# Nanobody substitutions against phosphoribosyl-AMP cyclohydrolase

Target, phosphoribosyl-AMP cyclohydrolase from Hyphomicrobiales: MTETIETTRSFEPRFSPDGLIPAIVTDRRTGDVLMFAYMNKEALDETIASGIAHFWSRSRGKLWKKGEESGNLLQVADIRTDCDQDVVWLAADVQGDGVACHTGARSCFYRRVVQRPSGEPALEFADLPSPKETSK

Starting nanobody, numbered sequentially along the chain: QVQLQESGGGLVQAGGSLRLSCAASGSVSSIRVMDWDRQAPGKQRELVATILRDGDTYYADSVKGRFTISRDNAKNTVYLQMNSLKPEDTAVYYCNALAFSEETLFARYWGQGTQVTVSS

Here is the predicted structure of the unmutated complex.
């Protein structure tokens, strides 16, 4: 039987020509999107090996361990990939202060696109609420 | 599967010291991260300290300079040395581990907790 990328049981991540794969990070408890970043093969391999989210900084040309300076590490519970394996999705527990964004916001998606009265798009600050601790 | 057992909690005077231990058993080679968390009554659980498999350590700001996490690989035990204790450090302290799992890539395993009470 001929396997396709959609039917294989092999993890065959598809990196872009620049050696990068997009990574979506969600809060394991709520499913909220916390951030988006890029991994190269080294960052993906280190994330799997360590359980700590690592990304590749294109501007600095180096591996970076998310939360290394702040202590707000992303401890990974689950990794999924999409149907053609060109995106990964990390379900993670945010450690430390519980914020995933260097700005101090819980999520890097702390602004929503809204429409001004003039009709043009603008941004409104609206961070995601913290999850309730005493339930699941 | 991983089992964790905390010990070393108790009552101590402010300014005193205490050392917590967390002994791991079962699939200990699967452990990637060991954490100490704490939870005071009526408060949210907070991370206190982390030690990674490579030995890197991280601390909450509230305990930096006072607490030290360390590991004895021969005993599969992680320690939390707590110095200069304050009444605000009063909490149940939980050891927990992030480890490889069959259902998801990782799972988190928790000890039952040990009470630390710091009197004024």
């Amino acid at each position: 039987m001929t396997e396709t990328i959609e039917t294989t049981r092999s993890f065959e991540p598809r990196f872009s020509p620049d050696g990068l794969i997009p990574a979506i990070v969600t809060d394991r408890r709520t499913g909220d999107v916390l951030m988006f970043a890029y991994m190269n093969k080294e960052a993906l391999d280190e994330t799997i090996a360590s359980g700590i989210a690592h990304f590749w900084s294109r501007s600095r040309g180096k591996l970076w361990k998310k939360g290394e300076e702040s202590g707000n590490l992303l401890q990974v519970a689950d990794i999924r990939t999409d149907c053609d394996q060109d995106v990964v999705w990390l379900a993670a527990d945010v450690q430390g202060d519980g914020v995933a964004c260097h700005t101090g916001a819980r999520s890097c998606f702390y602004r929503r696109v809204v429409q001004r009265p003039s009709g043009e798009p603008a941004l409104e600050f609206a961070d995601l609420p913290s999850p309730k601790e005493t339930s699941k | 599967q991983v089992q964790l057992q905390e010990s070393g909690g108790g009552l101590v005077q402010a300014g005193g010291s205490l050392r917590l231990s967390c002994a791991a058993s079962g699939s200990v080679s699967s452990i990637r991260v060991m954490d100490w968390d704490r939870q005071a009554p009526g408060k949210q659980r907070e991370l206190v300290a982390t030690i990674l498999r490579d030995g890197d350590t991280y601390y909450a700001d509230s305990v930096k300079g006072r607490f030290t996490i360390s590991r004895d690989n021969a005993k599969n035990t992680v320690y939390l040395q707590m110095n200069s204790l304050k009444p605000e450090d009063t909490a149940v302290y939980y050891c927990n581990a992030l480890a490889f799992s069959e259902e998801t890539l990782f799972a988190r395993y928790w000890g039952q907790g040990t009470q630390v009470t710091v009197s004024s």

All structures and binding effects described here are predicted, and none has been measured.

## CDR2 and CDR3 around target L73 and Q75

How does Y58→N + L98→T + F100→V compare with the starting nanobody, the first parent sequence?

It ranks far worse. In the parent sequence, binder Y58 hydrogen-bonds to target K65 and rests against E68 and L73. Binder L98 lies against target G51 and Q75, while F100 only grazes target I48 and A49. All three replacements are smaller and may cover too little surface, but the design cannot be placed reliably on the target, and no one substitution can be blamed.

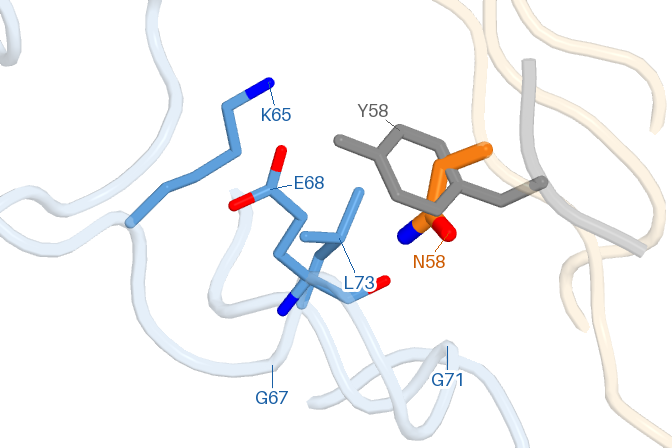
Binder Y58→N near target K65, E68 and L73, with the old side chain gray, the new one orange and target residues blue. Only one of the repeated predictions is pictured each time, with dashes for its possible hydrogen bonds; the text goes by what most predictions agree on, which may be fewer bonds.

What does T50→N do on its own?

The design ranks far worse. Binder T50, in CDR2, makes only glancing contact with target L73 and Q75, and the asparagine version has no dependable modelled position. Such light contacts do not explain so large a drop.

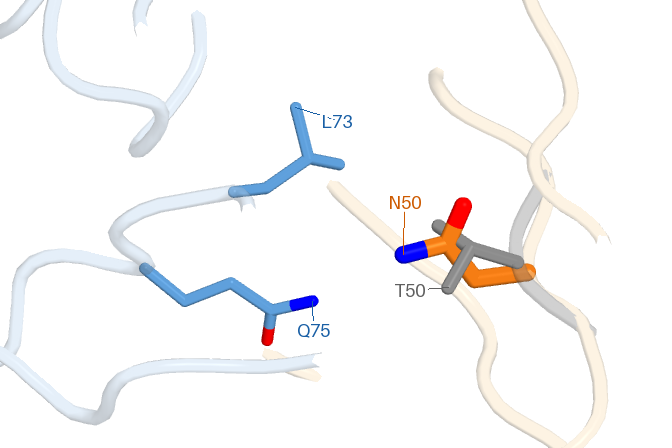
Binder T50→N, overlaid on the parent's pose, beside target L73 and Q75.

How does the CDR3 combination L98→Y + F106→I + R108→Q fare?

Far worse than the parent sequence. Binder F106 lies against target G51, V76 and A77, with a backbone-to-backbone hydrogen bond to A77. Binder R108 hydrogen-bonds to target Q75 and forms a salt bridge with D93. The new contacts are uncertain, but losing a ring, losing a charge or crowding target G51 and Q75 with tyrosine could each contribute.

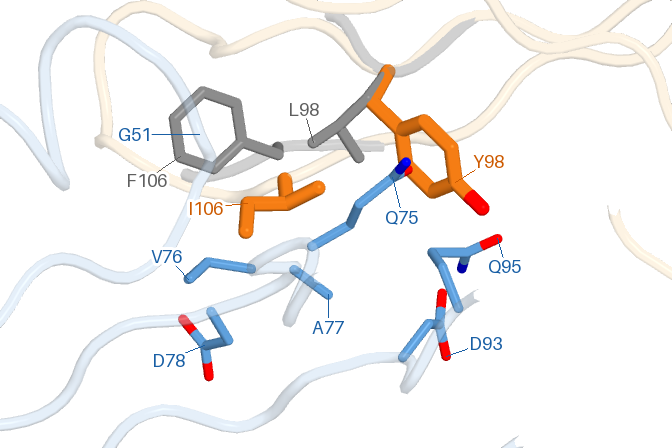
Binder L98→Y + F106→I, overlaid on the parent's pose, near target G51, Q75, V76 and A77.

Where does L52→F + T104→I + L105→V rank?

It ranks far worse, with no convincing arrangement on the target. In the parent sequence, binder L52 touches target I52, T104 touches target D78, and L105 touches target I48 and I79. The replacements are all hydrophobic, so a mismatch in size or branching is plausible, as is a cost from putting isoleucine beside the acidic D78.

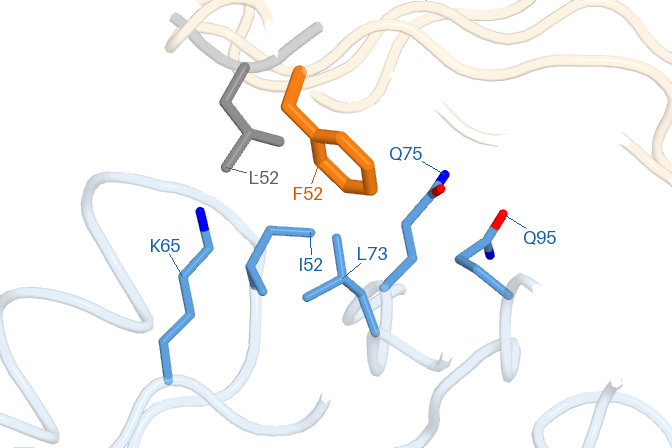
Binder L52→F among target I52, K65, L73 and Q75.

What happens with L98→N alone?

The design ranks better and becomes the parent sequence. Where leucine leaned on target G51 and Q75, binder N98 hydrogen-bonds to the backbone of target V76. An amide can pair with exposed backbone groups on a strand, which leucine's side chain cannot do, and this probably helps.

Other contacts shift too. Binder R32 moves its hydrogen bond from the backbone of target A49 to that of I48, binder V33 reaches target Q75, and binder T50 hydrogen-bonds to target Q95. Meanwhile, binder L105 loses touch with target I79, and F106 with target G51.

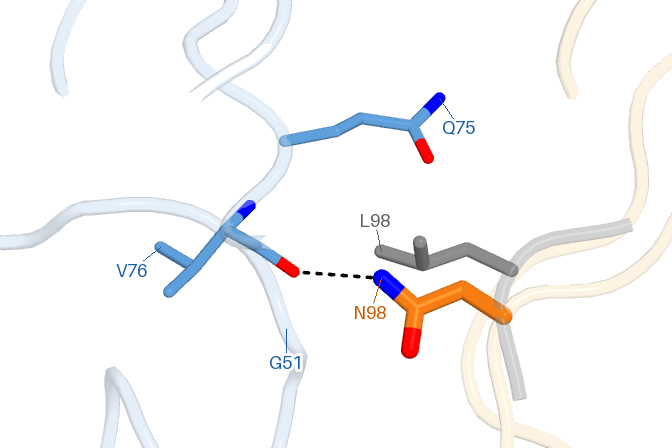
Binder L98→N beside target G51, Q75 and V76.

## Arginines facing target I48, A49 and Q75

What is the effect of R53→K + R108→S?

The pair ranks far worse. Binder R53 hydrogen-bonds to the backbone of target A49, and binder R108 to target Q75. Lysine keeps the charge but lacks arginine's broad hydrogen-bonding head, and serine is much shorter. Either bond may be lost, though the modelled complex is too uncertain to tell.

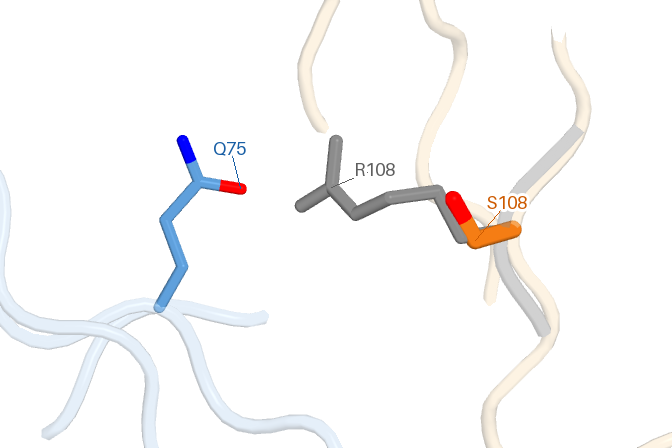
Binder R108→S, overlaid on the parent's pose, next to target Q75.

How does the design respond to R32→K in CDR1?

It ranks far worse and cannot be docked with confidence. Binder R32 hydrogen-bonds to the backbone of target I48 and rests on S50, at the end of a helix. Because lysine is also positive, arginine's reach and flat guanidinium group seem to supply something that charge alone does not.

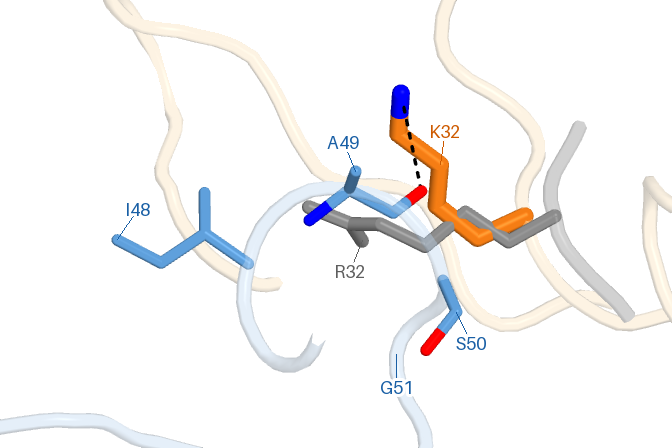
Binder R32→K near target I48, A49, S50 and G51.

## The three loops around target I48, I52 and Q95

What comes of V33→I + T50→N?

This design ranks better, and both substitutions join N98 in the parent sequence. Binder I33 touches target I52 and Q75, as valine did. Binder N50 keeps the hydrogen bond to target Q95 without threonine's close packing, and binder Y58 loses contact with target E68.

Isoleucine's extra carbon may fill the space more snugly, but neither substitution is isolated here. T50→N alone ranks far worse in the starting nanobody, so its effect appears to depend on its company, which now includes I33 and N98.

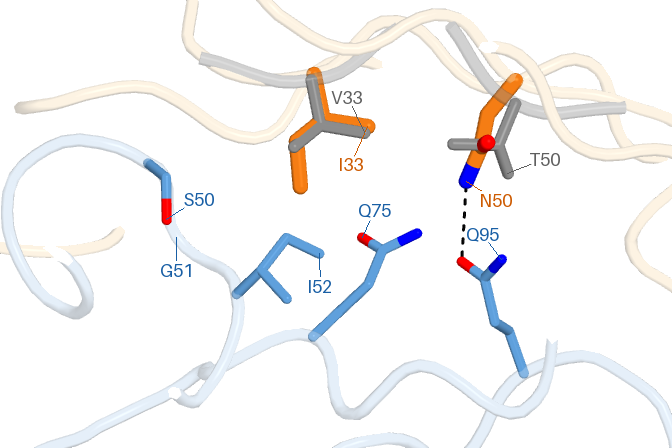
Binder V33→I + T50→N with target I52, Q75 and Q95.

How does N98→Y + L105→F compare with the parent sequence?

It ranks far worse, and its placement is unreliable. Aromatic rings replace both the binder amide that bonds to target V76 and the leucine that touches target I48. Both designs containing Y98 fare badly, which suggests limited room there, although each carries other substitutions.

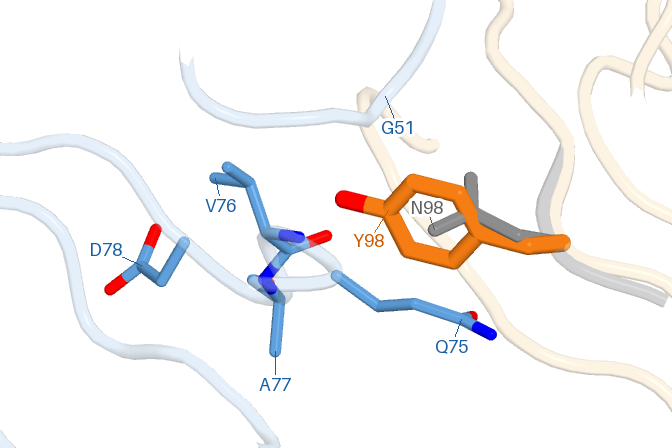
Binder N98→Y, overlaid on the parent's pose, near target G51, Q75 and V76.

Which way does M34→V + F100→I + E103→T move the design?

It ranks better, so all three are carried forward. Binder positions 34 and 103 make no lasting target contact before or after, and I100 gives up the contact F100 had with target I48. The gains lie elsewhere: binder I33 now touches target G51, and binder D35 and D37 form salt bridges with target K136. The effect may be indirect, through the way the loops sit, and cannot be assigned to one substitution.

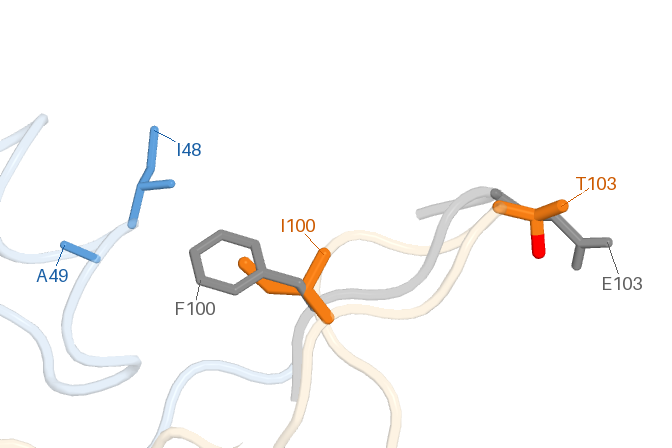
Binder F100→I + E103→T with target I48 and A49.

## Target strand Q75 to I79 and the neighboring I48 to I52

What does F106→L do?

It leaves the design ranking far worse. In the parent sequence, binder F106 spreads across target V76, A77, D78 and I79. Leucine is hydrophobic too, but yields no trustworthy complex. The broad, flat ring probably covers this strand in a way that a smaller, branched side chain cannot.

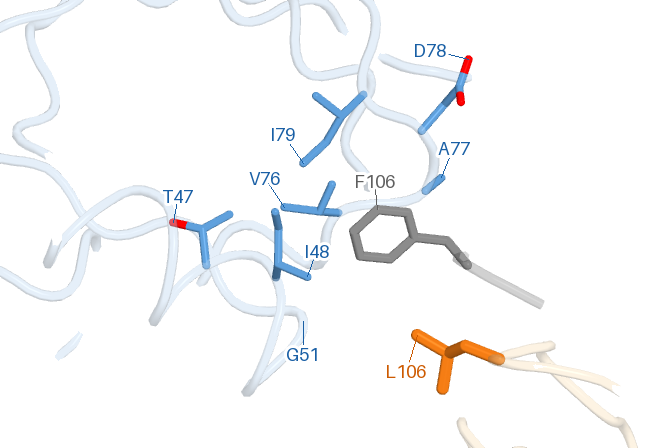
Binder F106→L, overlaid on the parent's pose, along target V76, A77, D78 and I79.

How does R53→A in CDR2 turn out?

The design ranks worse. Binder R53 both rests against target A49 and hydrogen-bonds to its backbone, whereas alanine makes no persistent contact. Losing this hold on the helix is the likely cost.

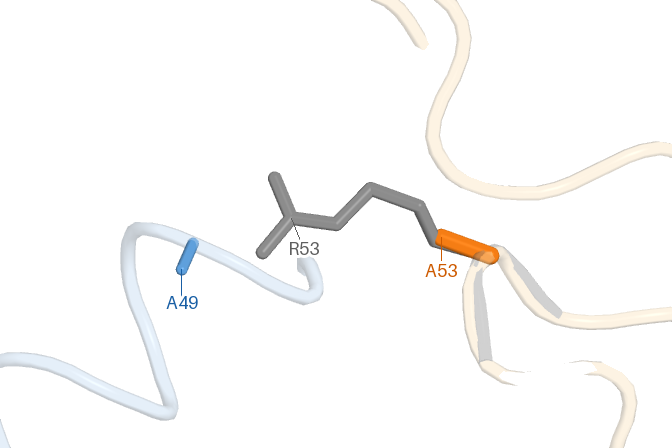
Binder R53→A beside target A49.

Where does I33→V + V34→T + N50→T stand?

It ranks worse than the parent sequence. Binder V33 still touches target I52 and Q75 but no longer G51, T50 keeps the bond to target Q95, and position 34 still has no steady contact. The salt bridges from binder D35 and D37 to target K136 disappear, as does the potentially repulsive approach of binder R108 to that lysine. The lost contacts may explain the decline, but the two reversions cannot be separated from V34→T.

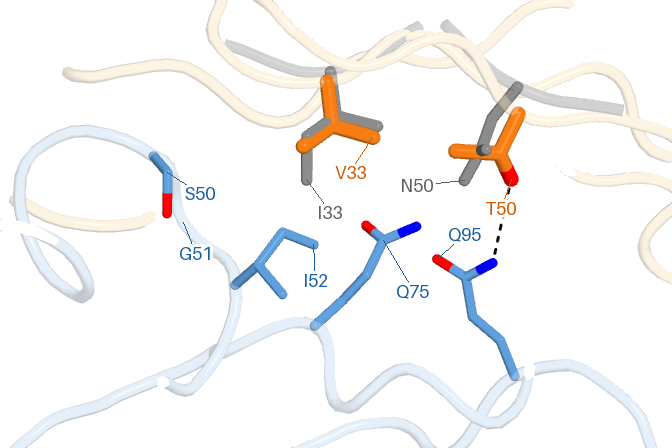
Binder I33→V + N50→T with target G51, I52, Q75 and Q95.

What results from I33→S + L105→Y + F106→H?

The combination ranks far worse, with no reliable fit to the target. In the parent sequence, binder I33 covers target G51, I52 and Q75, L105 meets target I48, and F106 lies along target V76 to I79. Each replacement is more polar, which probably suits these packing roles poorly.

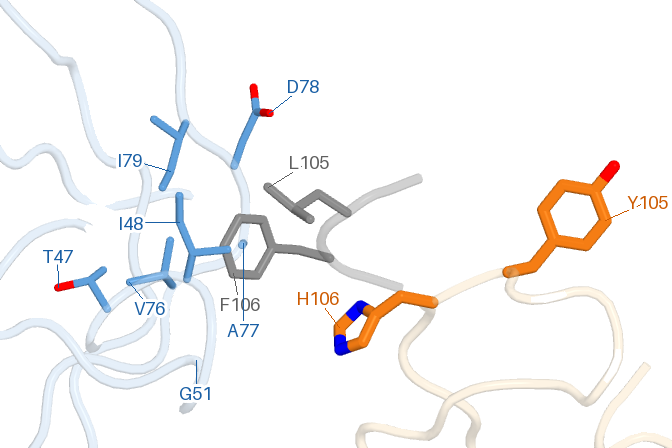
Binder L105→Y + F106→H, overlaid on the parent's pose, near target I48 and V76 to I79.

How does I33→L + L105→W rank?

Far worse, and its contacts cannot be established. Leucine moves the branch point of the side chain facing target G51, I52 and Q75, while tryptophan brings much more bulk to the position beside target I48. Both are hydrophobic, so shape at either site is the likelier problem.

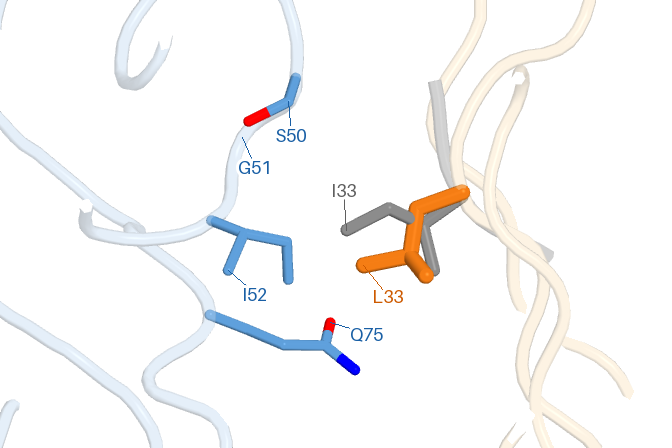
Binder I33→L, overlaid on the parent's pose, beside target G51, I52 and Q75.

## The whole interface

The best design carries V33→I + M34→V + T50→N + L98→N + F100→I + E103→T. It ranks far better than the starting nanobody, and its interface is predicted with confidence.

Its sequence: QVQLQESGGGLVQAGGSLRLSCAASGSVSSIRIVDWDRQAPGKQRELVANILRDGDTYYADSVKGRFTISRDNAKNTVYLQMNSLKPEDTAVYYCNANAISETTLFARYWGQGTQVTVSS

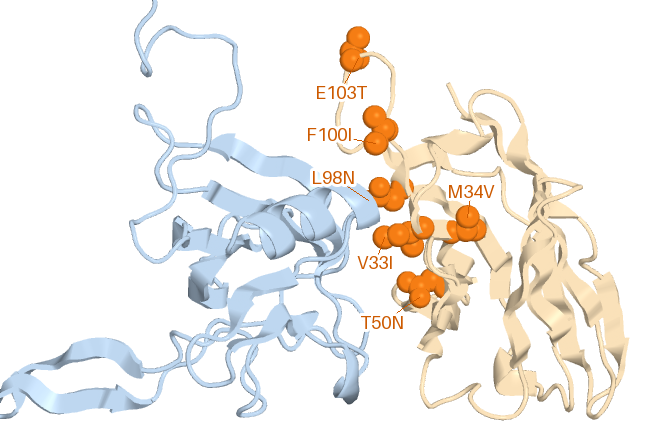
The final complex, with the target pale blue, the binder pale orange and side chains that differ from the start as orange spheres.

The predictions favor a binder that hydrogen-bonds to the target's backbone: N98 to target V76, R32 to target I48 and R53 to target A49. Beside these they favor closely fitted hydrophobic side chains, most clearly F106 along target V76 to I79. Binder I33 against target G51, I52 and Q75, and L105 against target I48, also appear preferred, though both are varied only in combinations.

Polar contacts complete the modelled interface. Binder D35 and R108 bond to target Q75 and N50 to target Q95, while binder D54 and D56 pair with target K65, and D35 and D37 with target K136.

The predictions disfavor lysine at binder position 32, alanine at 53 and leucine at 106. With less certainty, they also argue against tyrosine at 98, aromatic rings at 105 and shorter, uncharged side chains at 108.